A glutamate on a helix of the bleomycin resistance protein from Pseudomonadota marked the middle of the site addressed here. Two aspartates lay just before it in the chain, with hydrophobic side chains and arginines nearby. The binder was a 121-residue nanobody. All structures and binding outcomes came from computational prediction, and none was measured in an assay.

Target sequence: MEHAAPLHATIPVLASLDLDESAAFYSGRLGFTVASRTDDYLIATRDGCELHFWLCGERHIAENTSCYARGDVRALHAEFTQRGLVLPPPVERPWGMRELYVHDPHGNLLKFGEQILTP

Starting nanobody: QVQLQESGGGLVQPGGSLRLSCAASGRIFSEARMSWFRQAPGKEREFVAVAVVGSDYTFYADSVQGRFTVSRDDAKNTVYLQMNSLKPEDTAVYYCAIKRFSSGGRLKSYWGQGTQVTVSS

The two are predicted to dock like this:
Amino acid sequence: MEHAAPLHATIPVLASLDLDESAAFYSGRLGFTVASRTDDYLIATRDGCELHFWLCGERHIAENTSCYARGDVRALHAEFTQRGLVLPPPVERPWGMRELYVHDPHGNLLKFGEQILTP
Amino acid sequence: QVQLQESGGGLVQPGGSLRLSCAASGRIFSEARMSWFRQAPGKEREFVAVAVVGSDYTFYADSVQGRFTVSRDDAKNTVYLQMNSLKPEDTAVYYCAIKRFSSGGRLKSYWGQGTQVTVSS
Repeated sequence: MEHAAPLHATIPVLASLDLDESAAFYSGRLGFTVASRTDDYLIATRDGCELHFWLCGERHIAENTSCYARGDVRALHAEFTQRGLVLPPPVERPWGMRELYVHDPHGNLLKFGEQILTP
Repeated sequence: QVQLQESGGGLVQPGGSLRLSCAASGRIFSEARMSWFRQAPGKEREFVAVAVVGSDYTFYADSVQGRFTVSRDDAKNTVYLQMNSLKPEDTAVYYCAIKRFSSGGRLKSYWGQGTQVTVSS
């Protein structure tokens, strides 16, 4: 079904206890580029994808925030490990997805997934 | 109010070590984030490392991971940065910062005056 006014994108907004720490983690460990940083907001981009961060003093909000990104999970696992993360191997899920899970320093959960293609 | 005083900077040869100290005066709350930043001439200030009061949590910028270690002495209200295997690109003024949220949710940041580290042969 087409809509008269289609959405163009959705953008995850994650909670950050410290925007400088978040910028360092996402750029250094996950390969994002910092596109914008103000006193209370951070925008990071990678491969045409965008993440936003708002400054938040409540840890439990970050610990209960997550987002899902599609990508080459095996390649991402290799890259993040090369950048210094210690990560379990990707998990194959019963619904046909291979998934990788990364917690950032404040507890936000990044889920990365790809379809497992039957040969 | 919280006041911060850095010390321990100096001139060192590549491959050498320095230990920076940051003494805090005033009340320090549990869960305060005590961070190190640095600023080289003509560059923006960059994050180096963080430790959290009351926790074993630490985190390091990738440029210093494995070479720098942050630690705390809570009895002295002091945070340390042990810098090993120093490189010329580590040359900068190093700043200590404490960040915490007030009861109203507003972020309060306290900064030291900085201490110069120069790595040169």

Numbering runs sequentially along each chain, with no antibody scheme applied. In the starting model, the binder's Arg33, Phe47, Val50, Tyr57 and Phe59 surrounded that glutamate, the target's Glu21. From CDR3, Lys99 paired with target Asp18 and Asp20, while Phe101 and Leu107 lay against target Leu55. Each step mutated the working design, meaning the best nanobody up to that point.

## Step 1: L107W

Between the L107W variant and the working design, the better predicted binder was the working design, by a wide margin. Leu107 in CDR3 had rested on the target's Leu55, and with tryptophan there the nanobody could not be placed reliably. The indole may simply have been too large for that spot.

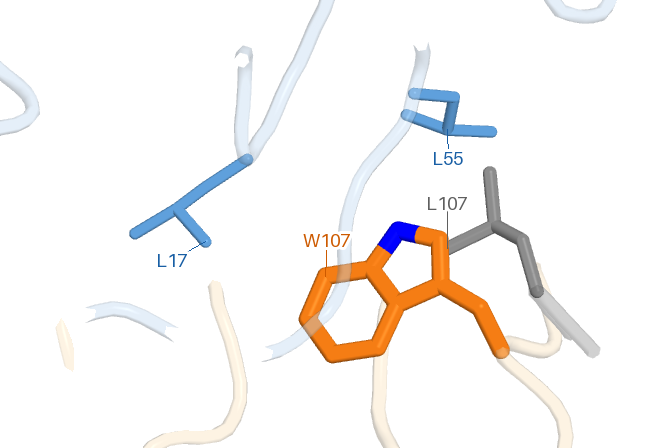
L107W laid onto the earlier pose near target Leu17 and Leu55, with the old side chain gray, the new one orange and target residues blue. Here and below, any dashes link polar atoms that lie close in one sampled model; some don't hold up in repeat predictions, and the text doesn't count them.

## Step 2: F59Y

F59Y lowered predicted binding relative to the working design. Phe59 in CDR2 had covered the target's Glu21, Ala24 and Phe25, whereas the variant's position was uncertain. Tyrosine adds only a hydroxyl, which perhaps found neither room nor a hydrogen-bonding partner on this helical face.

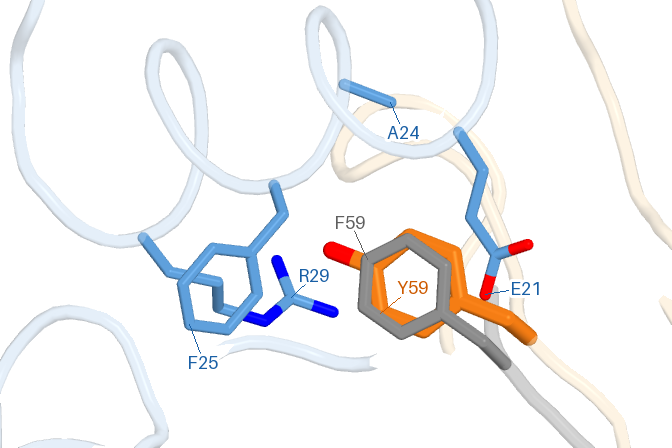
F59Y with target Glu21, Ala24, Phe25 and Arg29.

## Step 3: V50D/Y57R/F101N

With V50D/Y57R/F101N, the predicted advantage lay heavily with the working design. Val50 and Tyr57 in CDR2 had both touched target Glu21, and Phe101 had lain across target Leu55, Cys56 and Gly57. No dependable complex emerged. An aspartate beside Glu21 could be repulsive, and asparagine replaces little of a phenyl ring's surface, but the effects could not be separated.

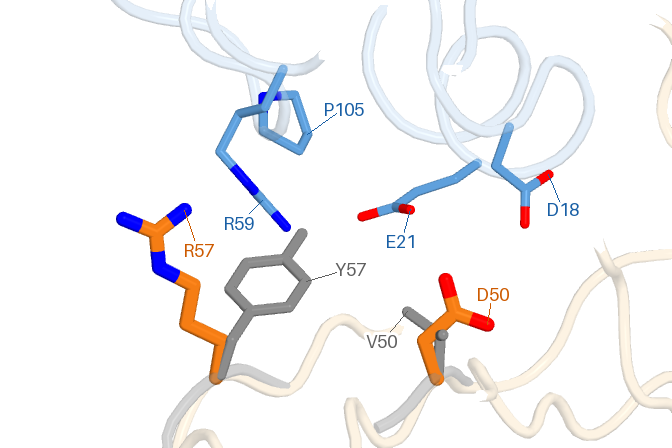
Y57R and V50D on the earlier pose, with target Asp18, Glu21, Arg59 and Pro105.

## Step 4: S55T

S55T was predicted to be about neutral for binding. Neither serine nor threonine at this CDR2 position kept in contact with the target. Elsewhere, the binder's Arg33 gained a salt bridge to target Asp18 and its Phe59 reached target Arg29, without evident benefit. The starting nanobody remained the working design.

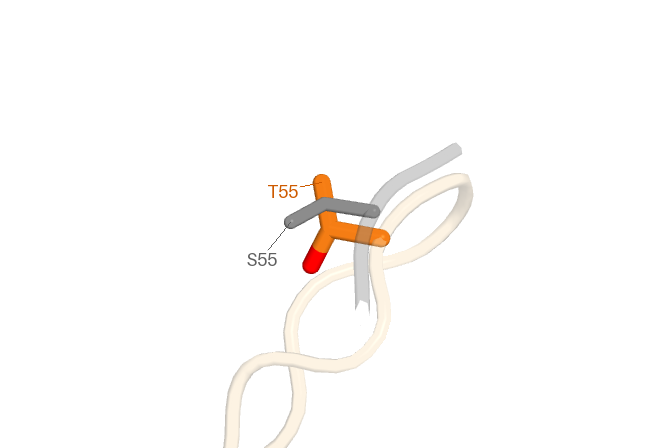
S55T, with no target residue near enough to draw.

## Step 5: Y57R/F59V/L107T

With Y57R/F59V/L107T, the modelled interaction suffered badly, leaving no credible pose. The binder had given up Tyr57's hydrogen bond to target Glu21, Phe59's ring over the target helix and Leu107's contact with target Leu55. Valine seemed too short to stand in for the ring, although any of these mutations could have contributed.

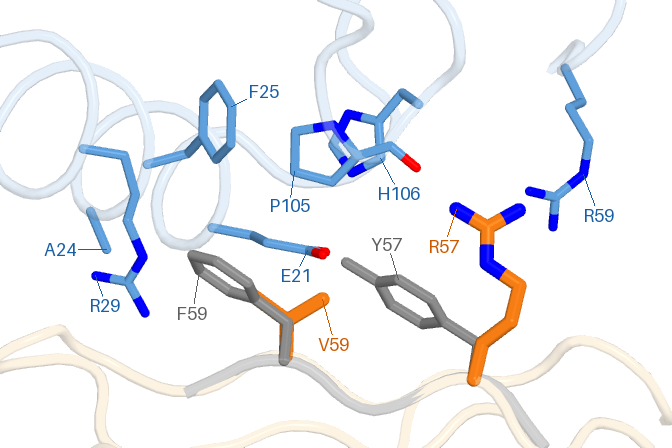
F59V and Y57R on the earlier pose, near target Glu21, Ala24, Phe25 and Pro105.

## Step 6: R33I/Y57P

Set against R33I/Y57P, the working design was by far the better predicted binder. Arg33 in CDR1 had formed a salt bridge with target Glu21, despite lying near the like charge of target Arg59, and Tyr57 had hydrogen-bonded to the same glutamate. Neither new side chain can do either job, and proline may also have distorted CDR2. The variant found no settled position.

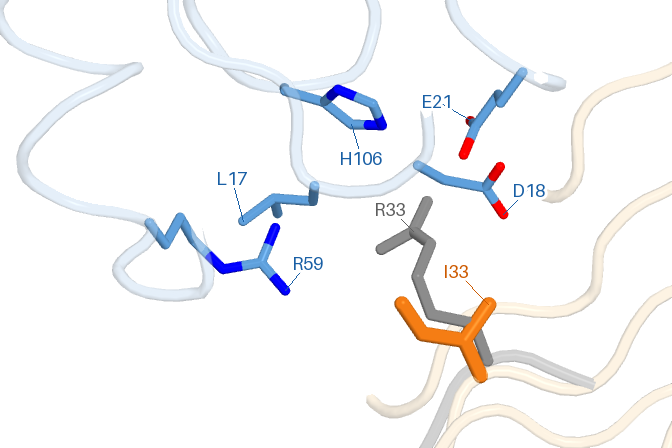
R33I on the earlier pose, with target Leu17, Asp18, Glu21 and Arg59.

## Step 7: G105N/K108Y

G105N/K108Y raised predicted binding, and the variant became the working design. Neither of the original CDR3 residues had made a lasting target contact. Asn105 now hydrogen-bonded to the backbone of target Gly57, a natural use for an amide beside a loop, while Tyr108 stayed clear. The binder's Phe59 also picked up target Arg29. The hydrogen bond was the likeliest explanation, but neither mutation was tested alone.

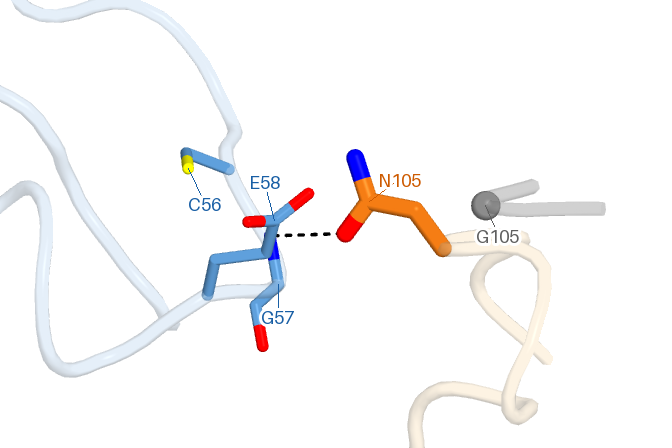
G105N beside target Cys56, Gly57 and Glu58.

## Step 8: F59Y/F101G

For F59Y/F101G, the predicted comparison strongly favored the working design, and the variant's placement was unreliable. Phe59 had been lying on the target helix and Arg29, and Phe101 on target Leu17, Leu55, Cys56 and Gly57. F59Y had already been unfavorable alone in the starting nanobody, and removing the side chain at 101 probably compounded the damage.

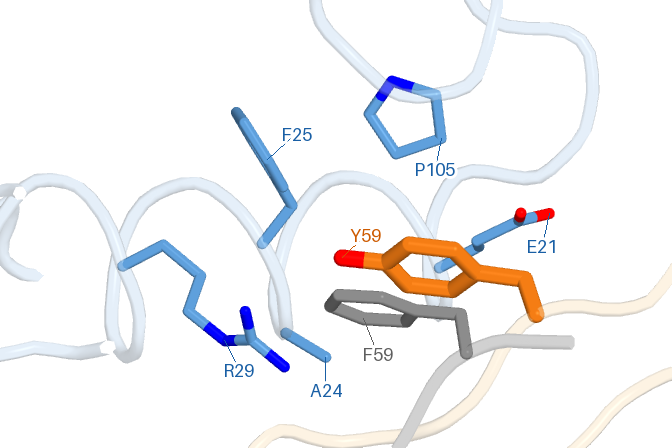
F59Y with target Glu21, Ala24, Phe25, Arg29 and Pro105.

## Step 9: R33H/S35A/F101V

R33H/S35A/F101V was predicted to be very detrimental to binding, and no convincing complex formed. Histidine, shorter than arginine and mostly uncharged, was unlikely to preserve the salt bridge to target Glu21. Valine offered less surface than Phe101 to the patch around target Leu55. Ser35 in CDR1 had only grazed target Asp18, so its loss seemed the least suspect.

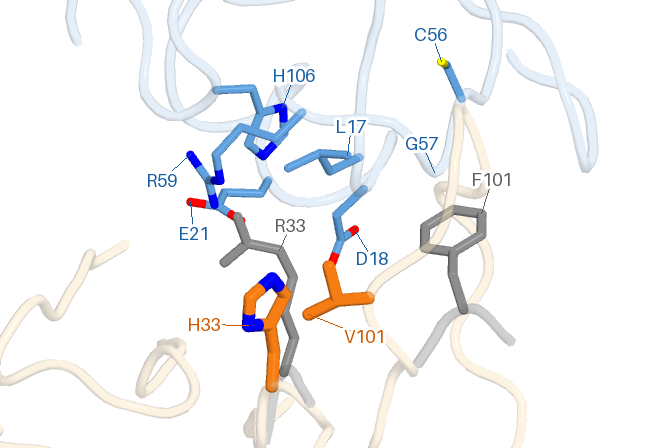
R33H and F101V on the earlier pose, near target Leu17, Glu21, Cys56 and Gly57.

## Step 10: F101I

F101I left the modelled interaction essentially unaffected. Ile101 met the same target residues as phenylalanine had: Leu17, Leu55, Cys56 and Gly57. This suggested that the position needed hydrophobic bulk and could do without aromaticity. The working design kept Phe101.

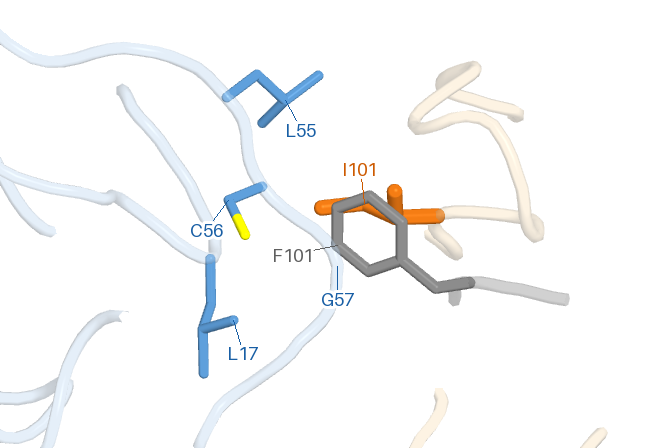
F101I against target Leu17, Leu55, Cys56 and Gly57.

## Step 11: R33G/V50I/Y57L

Of the R33G/V50I/Y57L variant and the working design, the latter was predicted to bind much better. All three original residues had contacted target Glu21, with Tyr57 also touching target Pro105. The mutations removed the salt bridge and hydrogen bond to that carboxylate while adding nonpolar bulk beside it, which plausibly explained why the model could not settle on a pose.

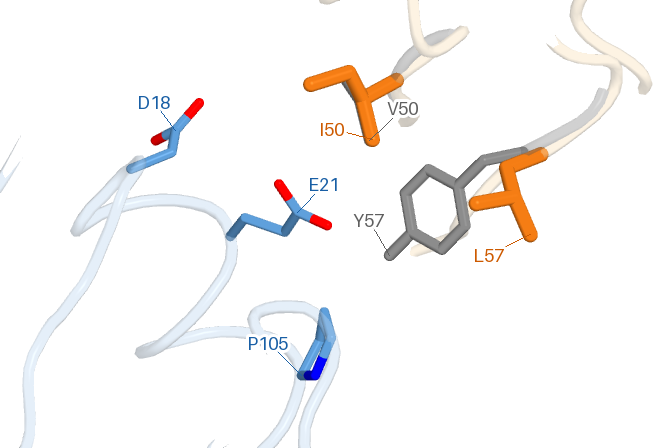
Y57L and V50I on the earlier pose, with target Asp18, Glu21 and Pro105.

## Step 12: V50Y

V50Y sent predicted binding sharply down. Val50 had sat against target Glu21, and the tyrosine variant could not be docked with any certainty. As a lone mutation, it implicated this position directly: the space between CDR2 and the target helix was probably too tight for a ring.

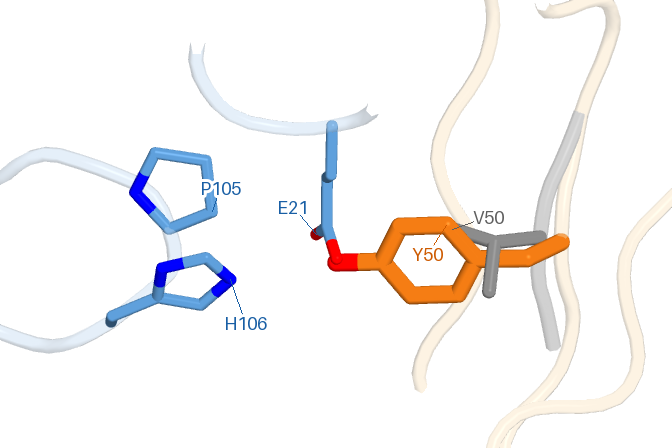
V50Y on the earlier pose, near target Glu21, Pro105 and His106.

## Step 13: S35E/V50F/F59L

Against S35E/V50F/F59L, the working design held a large predicted advantage, and the variant's binding mode was unresolved. Phe50 put another ring where valine had met target Glu21. Glu35 brought a negative charge near target Asp18, and Leu59 replaced the flat ring that had covered the target helix. Each was a plausible liability.

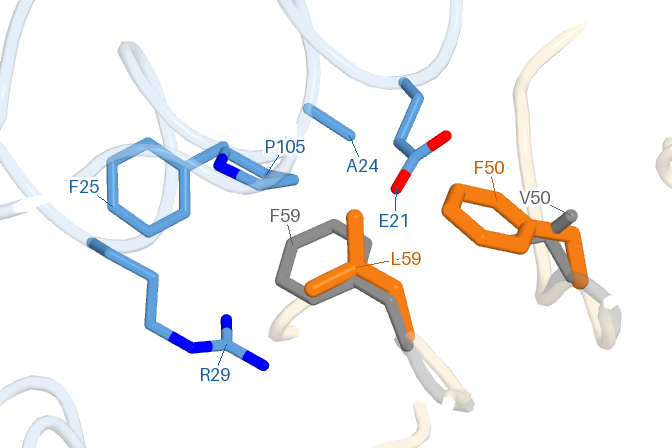
F59L and V50F on the earlier pose, with target Glu21, Ala24, Phe25 and Arg29.

## Step 14: R33W/K99H

R33W/K99H was expected to harm binding severely. The binder's Arg33 had paired with target Glu21, and its Lys99 with target Asp18 and Asp20. The variant gave no trustworthy pose, presumably because this acidic stretch had lost its positive partners, though tryptophan's bulk may also have mattered.

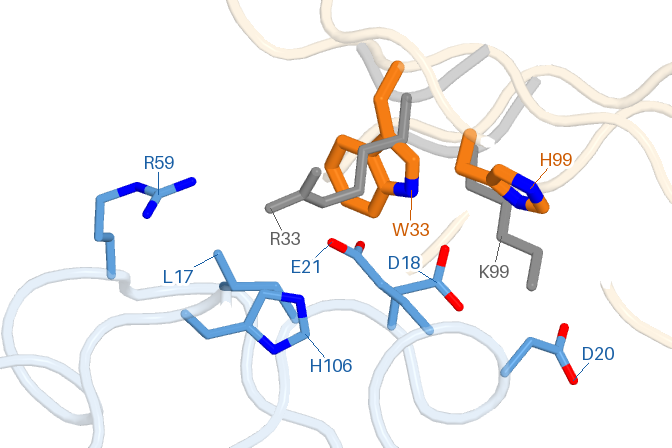
R33W and K99H on the earlier pose, near target Asp18, Asp20, Glu21 and Arg59.

## Step 15: L107I

With L107I, the predicted interaction suffered. Ile107 kept leucine's contact with target Leu55 and added target Gly57, and the binder's Glu31 gained a salt bridge to target Arg59. However, Phe101 came away from target Leu55 and Cys56, and Asn105 lost its hydrogen bond to target Gly57. Branching next to the backbone may have nudged these CDR3 neighbors out of place.

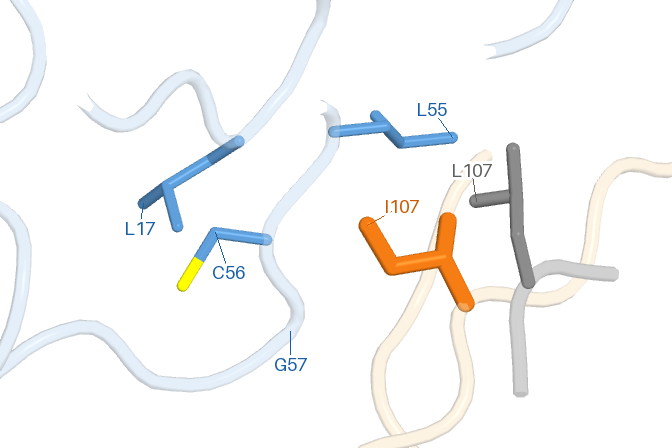
L107I with target Leu17, Leu55, Cys56 and Gly57.

## Step 16: Y57Q

Between the Y57Q variant and the working design, the variant was much the better predicted binder, and it was carried forward. Tyr57 had hydrogen-bonded to target Glu21 and leaned on both that residue and target Pro105. Gln57 instead hydrogen-bonded to the backbone of Pro105. The binder's Phe59 traded target Arg29 for Pro105, and Phe47 picked up a contact with target Glu21.

The tyrosine's bond to the glutamate had therefore been dispensable. A slimmer, flexible amide apparently suited the target loop better and let the neighboring rings settle. Arginine, proline and leucine had appeared here only in combinations, so their individual effects remained unknown.

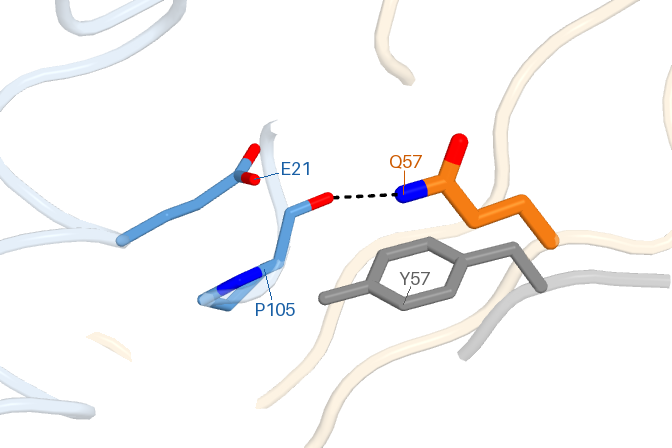
Y57Q with target Glu21 and Pro105.

## Step 17: K99R/R100Q/L107S

K99R/R100Q/L107S increased predicted binding and became the working design. Arg99 retained lysine's salt bridges to target Asp18 and Asp20, and its broad guanidinium may have spanned them more comfortably. Position 100 had no persistent target contact before or after. Ser107 only brushed target Leu55, so leucine's packing there was not essential in this combination. The binder's Arg33 also came to lie against target Glu21. No single mutation could be credited.

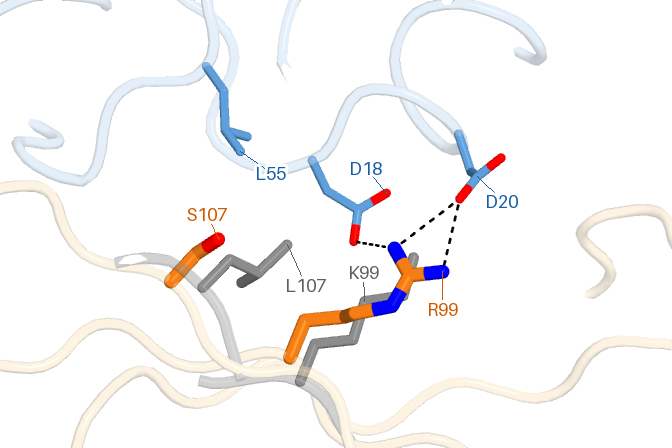
K99R and L107S with target Asp18, Asp20 and Leu55.

## What the predictions favored

The best design overall carried Y57Q/K99R/R100Q/G105N/L107S/K108Y. It was predicted to bind far better than the starting nanobody, with a confidently modelled interface.

Final nanobody: QVQLQESGGGLVQPGGSLRLSCAASGRIFSEARMSWFRQAPGKEREFVAVAVVGSDQTFYADSVQGRFTVSRDDAKNTVYLQMNSLKPEDTAVYYCAIRQFSSGNRSYSYWGQGTQVTVSS

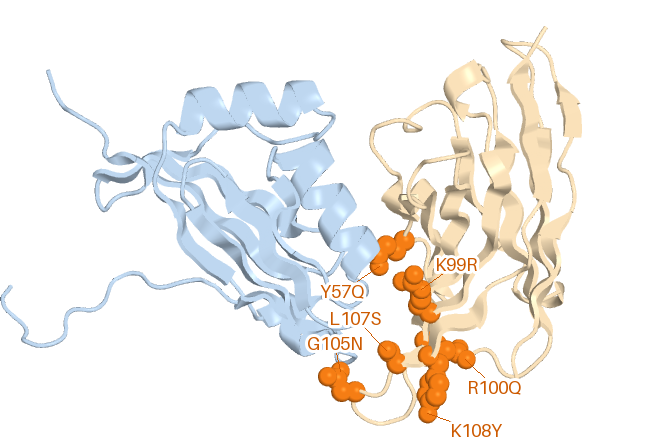
The final complex, with the target pale blue, the binder pale orange and side chains that differ from the start as orange spheres.

The predictions favored long, positive side chains facing the target's acidic stretch: Arg33 for Glu21, and arginine or lysine at 99 for Asp18 and Asp20. Every variant lacking either charge fared much worse, though always with other mutations present. At the edge, the binder's Glu31 paired with target Arg59.

Along the target helix, the favored residues were a compact Val50 and an unsubstituted ring at Phe59. The unmutated framework supported them, with Phe37 on target Asp20, Phe47 on Glu21 and Ala24, Asp62 on Gly28 and Arg29, and Tyr60's backbone and Gln65 hydrogen-bonded to Arg29. The patch around target Leu17 and Leu55 accepted phenylalanine or isoleucine at binder position 101. Amides suited the backbone of the target's loops, with Gln57 reaching target Pro105 and Asn105 reaching target Gly57.

The models argued against tyrosine at binder positions 50 and 59, and against tryptophan or isoleucine at 107, where leucine or a small serine was accommodated. Less directly, they also discouraged shrinking residue 101 or placing acidic side chains beside the target's carboxylates.